# Nanobody design against a DUF551 domain-containing protein from Pseudomonadota

Target sequence: MSEWQPIDTAPLDGTMVDLWVVAVPRYNAYFEKYFTDGDDQRLTDCIFEDDQWKHWTEIGDHEYDPHHEPIGDCFKPTHWMPLPEPPQ

Starting nanobody, numbered sequentially along the chain: QVQLVESGGGLVQAGDSLRVSCAGSGFPIKYFSLGWFRQAPGKEREFVASISIDGRIRYADSVRGRFTISRDNAESMMYLQMNSLKPEDTAVYYCAASPHFLGLYYREESFDYWGQGTQVTVSS

Folding the sequences together gives this model.
Amino acid sequence: MSEWQPIDTAPLDGTMVDLWVVAVPRYNAYFEKYFTDGDDQRLTDCIFEDDQWKHWTEIGDHEYDPHHEPIGDCFKPTHWMPLPEPPQ
Amino acid sequence: QVQLVESGGGLVQAGDSLRVSCAGSGFPIKYFSLGWFRQAPGKEREFVASISIDGRIRYADSVRGRFTISRDNAESMMYLQMNSLKPEDTAVYYCAASPHFLGLYYREESFDYWGQGTQVTVSS
């Protein structure tokens, strides 16, 4: 069955996969401290596109907005998993 | 301390353009993610646009393609260029600032500093 695979083996051709991402603390020099914007988590239905990982979201701020958008530098993908096969 | 002051609101006709501005004082804005929010009478305040510390830009769907957010760190200014304005854009527009990079869990609660608002009115 499916198990987490290292990110360096992930398909980069737009195949939809699940990702495990780890939160990356980011330094704010004005406050002289790190800020973390989320937790380590599974992101479903991700693709590699435009030389970067993108996650699927159906909710924009204040409204419904289904799309893929960049994961960004607050998270680092570390593993991937193929989507479950449809039921037979 | 961190102070934000909006300006540039006013009365315009539908289809017009308007630019609102946000001046930061008491701090260098380059260390902050910045955002625009708006509140129409009788409605909850809603997200309009943001630009993160590292330059990532987001827009609400209702304004995407018509509005453009930008920042000038040297002048301590953020701008919202509003084109093709509609009566539905009528609201008080607020600028806001956050020390966070705004990751995947972007919310109004991430913004700690707020301006007083500027009124934009778009007539038919």

All structures here are computed models of the two proteins together, so every binding outcome is a prediction, not a measurement.

## The CDR loops and the target's N28–D37 stretch

Adding R58I, P99L and F101Y to the starting binder, the first parent sequence, should make binding much weaker. In the parent, R58 in CDR2 forms a salt bridge with target E69. In CDR3, P99 rests on target F31 and F35, and F101 on target R26. The variant has no reliable docked model, and no single edit can be blamed.

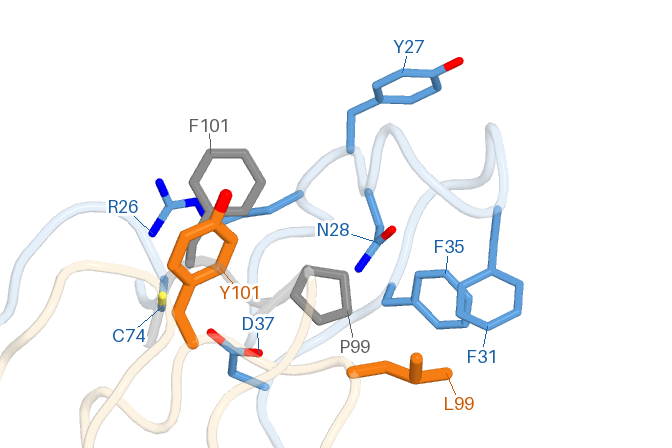
Binder edits F101Y and P99L near target R26, N28, F31 and F35, with old side chains gray, new ones orange and target residues blue. These views use one predicted model apiece and draw its polar contacts as dashes; the discussion ignores those that don't recur across predictions.

Once Y31W is introduced in CDR1, the nanobody becomes a weaker predicted binder. Y31 lies against target A29 and Y30, with its backbone hydrogen-bonded to target N28. W31 instead meets target I59 in a different pose, suggesting that the larger ring fits the original site poorly.

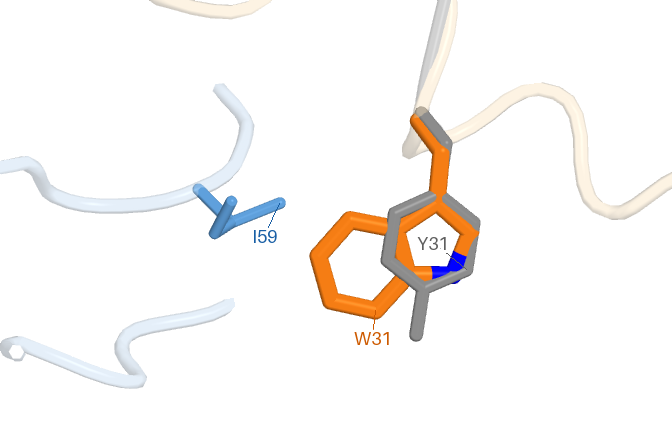
Y31W beside target I59, with the old binder laid onto the new pose.

Combining Y31K, F32V and D54V is predicted to be worse than the parent sequence. The edits remove the CDR1 rings that meet target A29, Y30 and F31, and the CDR2 carboxylate that pairs with target R26. Either loss could matter, but no dependable pose emerges.

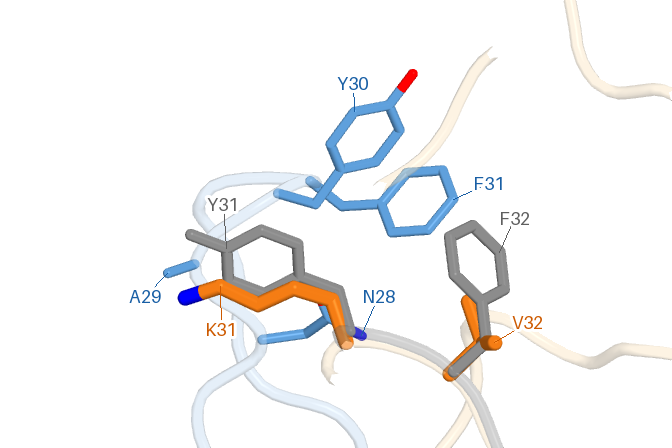
Y31K and F32V near target N28, A29, Y30 and F31, with the variant laid onto the parent's pose.

The P28F, Y106K and R107S variant is a weaker predicted binder than the parent. P28 in CDR1 sits against target Y30, whereas F28 finds no lasting partner and the binder docks differently. CDR3 positions 106 and 107 make no stable contact before or after, though they could affect loop shape.

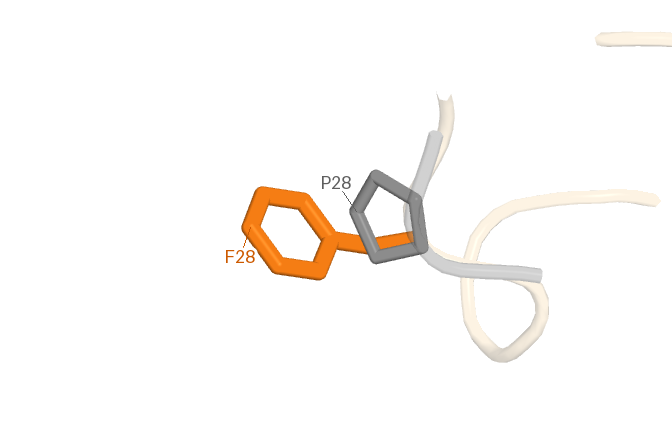
P28F, with the old binder laid onto the new pose and no target residue close enough to draw.

## CDR3 and the neighboring CDR2 residues

Y106S leaves the binder's predicted hold on the target tighter. Neither side chain has a persistent target partner, so the contacts do not explain the gain. This variant becomes the parent sequence, and in its model binder R58 and Y105 also lack stable contacts.

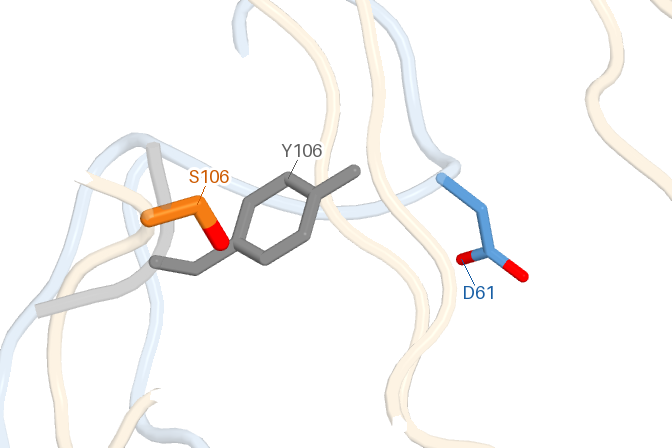
Y106S near target D61.

Adding L102I, G103D and Y105F in CDR3 should make binding weaker. G103 only skims the target, while D103 forms a salt bridge with target R26 and hydrogen bonds to the backbone of target D73 and C74. I102 and F105 only graze the surface. The new polar contacts look favorable and do not account for the decline.

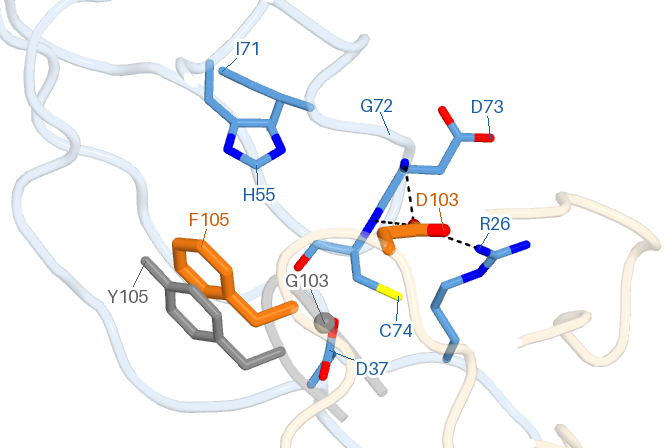
G103D and Y105F among target R26, D37, H55, D73 and C74.

Once Y59F is introduced in CDR2, predicted binding is neither tighter nor weaker. Either ring just brushes target I59, so the hydroxyl appears dispensable. The edit is not kept.

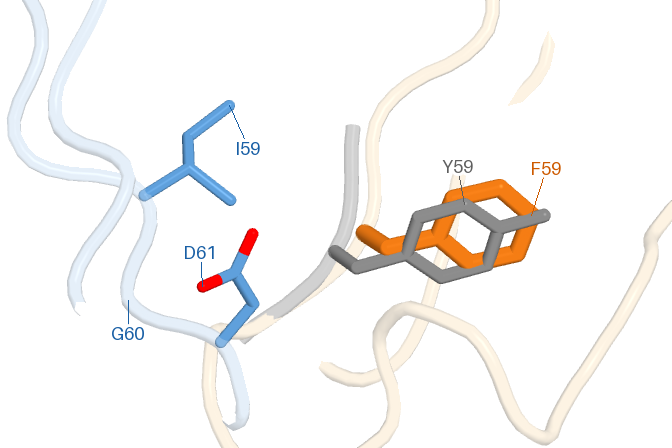
Binder Y59F beside target I59, G60 and D61.

Y59F with P99N and L104T is predicted to be far worse than the parent, and gives no trustworthy pose. Since Y59F alone is neutral, suspicion falls on the CDR3 edits. P99 packs against target F31 and F35, and L104 against target L43, H55, I71 and F75. Small polar side chains probably suit these largely nonpolar surfaces poorly.

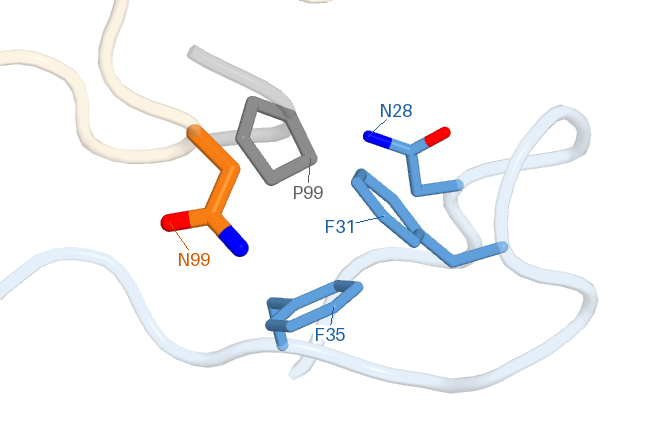
P99N near target N28, F31 and F35.

The Y105F variant is predicted to bind about as well as the parent. F105 settles against target H55, where Y105 has no regular partner, but the contact brings no evident benefit. The parent sequence stands.

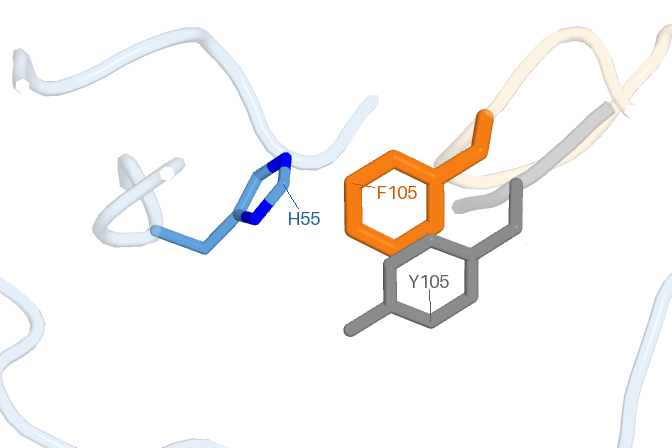
Y105F beside target H55.

Together, I53H, L102Y and G103R leave the modeled hold on the target much looser. The original residues touch lightly: I53 in CDR2 at target N28, and L102 and G103 around target D37. Added bulk, or a positive charge near target R26, may be responsible, but no credible pose is available to check.

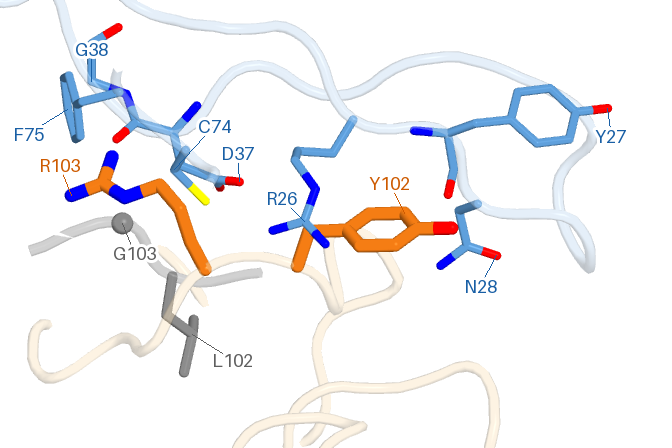
L102Y and G103R near target R26, D37, C74 and F75, with the variant laid onto the parent's pose.

Adding H100R in CDR3 should make binding no different. H100 lies on target F35 and hydrogen-bonds to target D37. R100 keeps the packing but bonds to the backbone of target T36, while binder G103 and S110 gain bonds to D37 and F101 loses its own. The exchange seems even, and the edit is not kept.

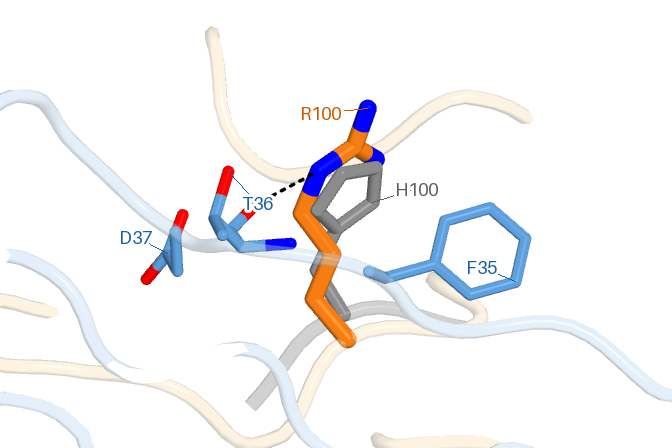
H100R against target F35, T36 and D37.

Once G26P, D54I and L102I are introduced, the nanobody becomes a far weaker predicted binder, with no reliable pose. G26 in CDR1 and L102 are marginal contacts, but D54I removes the salt bridge to target R26. That loss is a plausible cause, as is proline restricting the CDR1 backbone.

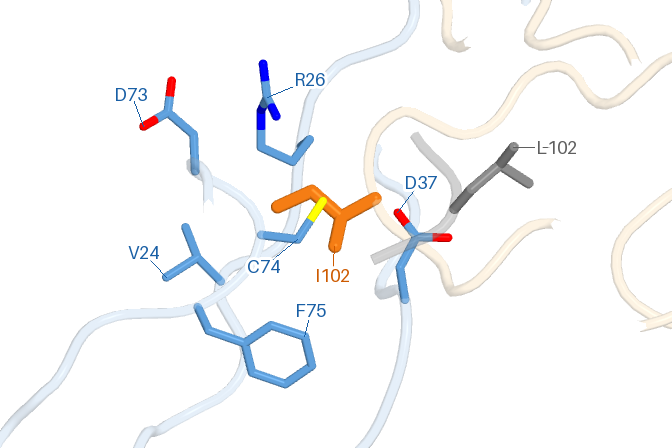
L102I near target R26, D37, C74 and F75, with the variant laid onto the parent's pose.

F32Y, R56N and G103D together are predicted to be far worse than the parent. F32Y adds a hydroxyl to a ring packed against target Y30 and F31, and R56N shortens a CDR2 side chain that skirts target P70 to G72. G103D adds charge nearby. The complex cannot be modeled with confidence, so the cause stays open.

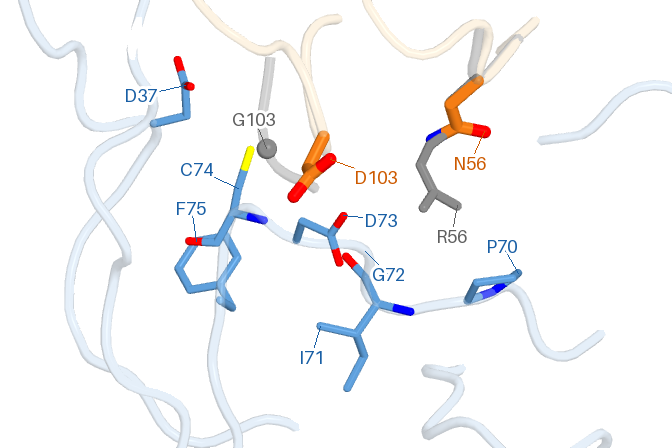
G103D and R56N near target D37 and P70 through F75, with the variant laid onto the parent's pose.

## Contacts around target D37 and the E58–H62 loop

The R58G, H100R and G103D variant is a stronger predicted binder and becomes the parent sequence. D103 again bonds to the backbone of target D73 and C74, and R100 rests on target F35. The pose shifts, with G58 lying lightly against target I59 to D61. Binder Y59 now makes a main-chain hydrogen bond with target G60, as binder D61 does with target E58.

Removing the long R58 side chain may let these backbones approach. Still, H100R alone is neutral and G103D also appears in weaker variants, so the credit belongs to the combination.

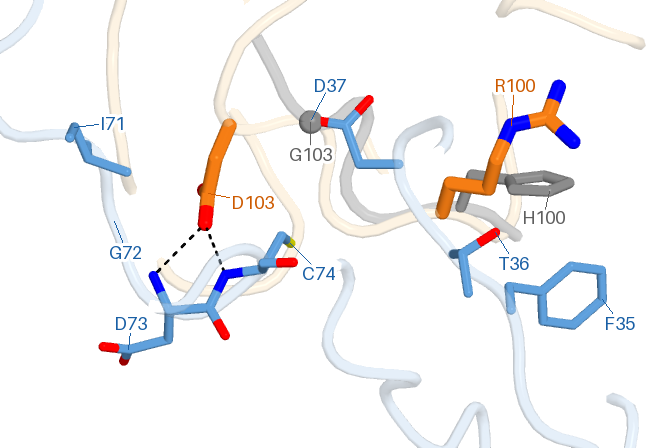
G103D and H100R with target F35, D37, G72, D73 and C74.

Y105F leaves the predicted hold looser than in this new parent. Y105 now hydrogen-bonds to target Q41, and F105 keeps only the packing. Binder F47, in the framework, also loses target I59, and binder Y59 loses target G60 and H62. The edit is neutral in the earlier parent, which suggests the hydroxyl matters only when it has a partner.

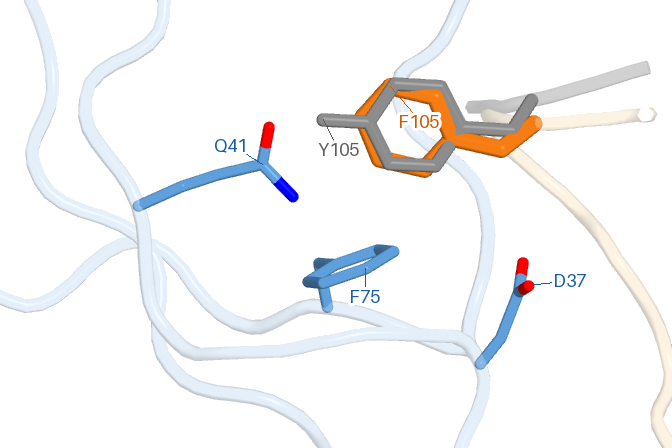
Y105F near target D37, Q41 and F75.

Adding L104F should make binding much weaker. L104 packs against target L43, H55 and F75, with its backbone bonded to target D37. F104 reaches the same patch plus target I71, but that bond is gone, as are the target contacts of binder F47 and Y59. The ring may be too bulky to fit without displacing the binder.

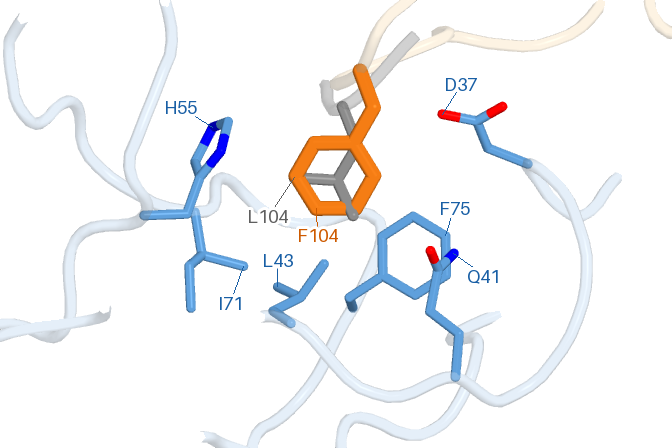
L104F among target L43, H55, I71 and F75.

Once L102I is introduced alone, the nanobody is neither a tighter nor a weaker predicted binder, and the parent stays. Both isomers only brush target D37 and C74. Binder R100 and S110 gain hydrogen bonds to target T36 and D37 respectively, while the backbones of binder D103 and L104 lose theirs to D37, apparently an even trade.

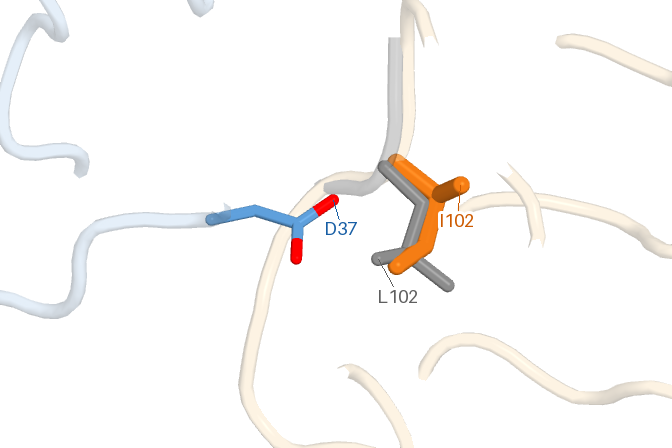
L102I beside target D37.

Combining L102I, Y105M and S106Y is predicted to be better than the parent, and is carried forward. I102 remains a light contact. M105 gives up the bond to target Q41 but packs against target D37 and bonds to it through the backbone. Y106 now lies against target I59, a contact it lacks at the start, which may explain why its return is tolerated. No variant separates the effects of Y105M and S106Y.

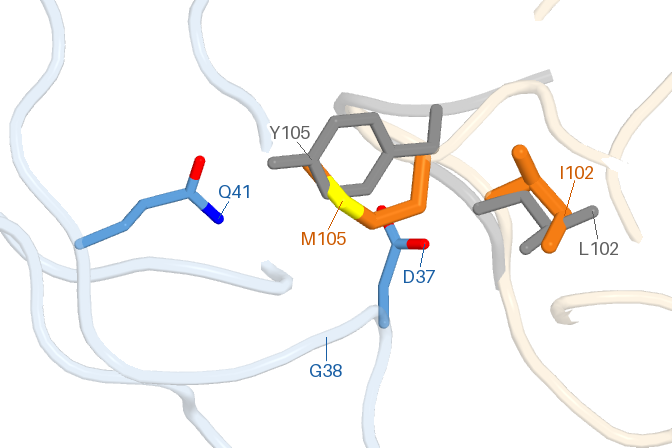
Y105M and L102I near target D37, G38 and Q41.

## What the target wants from a binder

This last variant is the best overall, with a confidently modeled interface and far better predicted binding than the start. It carries R58G, H100R, L102I, G103D and Y105M, with position 106 back to tyrosine.

Final sequence: QVQLVESGGGLVQAGDSLRVSCAGSGFPIKYFSLGWFRQAPGKEREFVASISIDGRIGYADSVRGRFTISRDNAESMMYLQMNSLKPEDTAVYYCAASPRFIDLMYREESFDYWGQGTQVTVSS

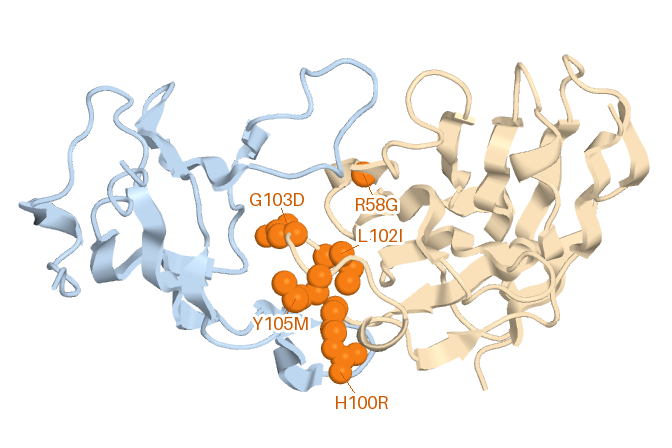
The final complex, with the target pale blue, the binder pale orange and side chains that differ from the start as orange spheres.

The predictions favor covering target Y30, F31 and F35 with rings: binder P28, Y31, F32, P99 and Y113. They also favor leucine at binder 104 against target L43, H55 and F75. Phenylalanine at 104 and tryptophan at 31 each weaken predicted binding, so extra bulk is best avoided at these sites.

In the final model, target R26 pairs with the acidic binder residues D54 and D103, and F101 packs alongside. D103 also bonds to the backbone of target D73 and C74, while the binder's backbone at 103 to 105 engages target D37. Aspartate at 103 is favored only in combination, here with G58 and R100. That pose brings binder Y59 to the backbone of target G60, and binder F47 and Y106 onto target I59.

Binder position 100 accepts histidine or arginine, and 102 leucine or isoleucine. Position 105 depends on context, with methionine in the best design. Variants that replace P99 or D54 all fare worse in the predictions, though always alongside other edits, so keeping both is the cautious choice.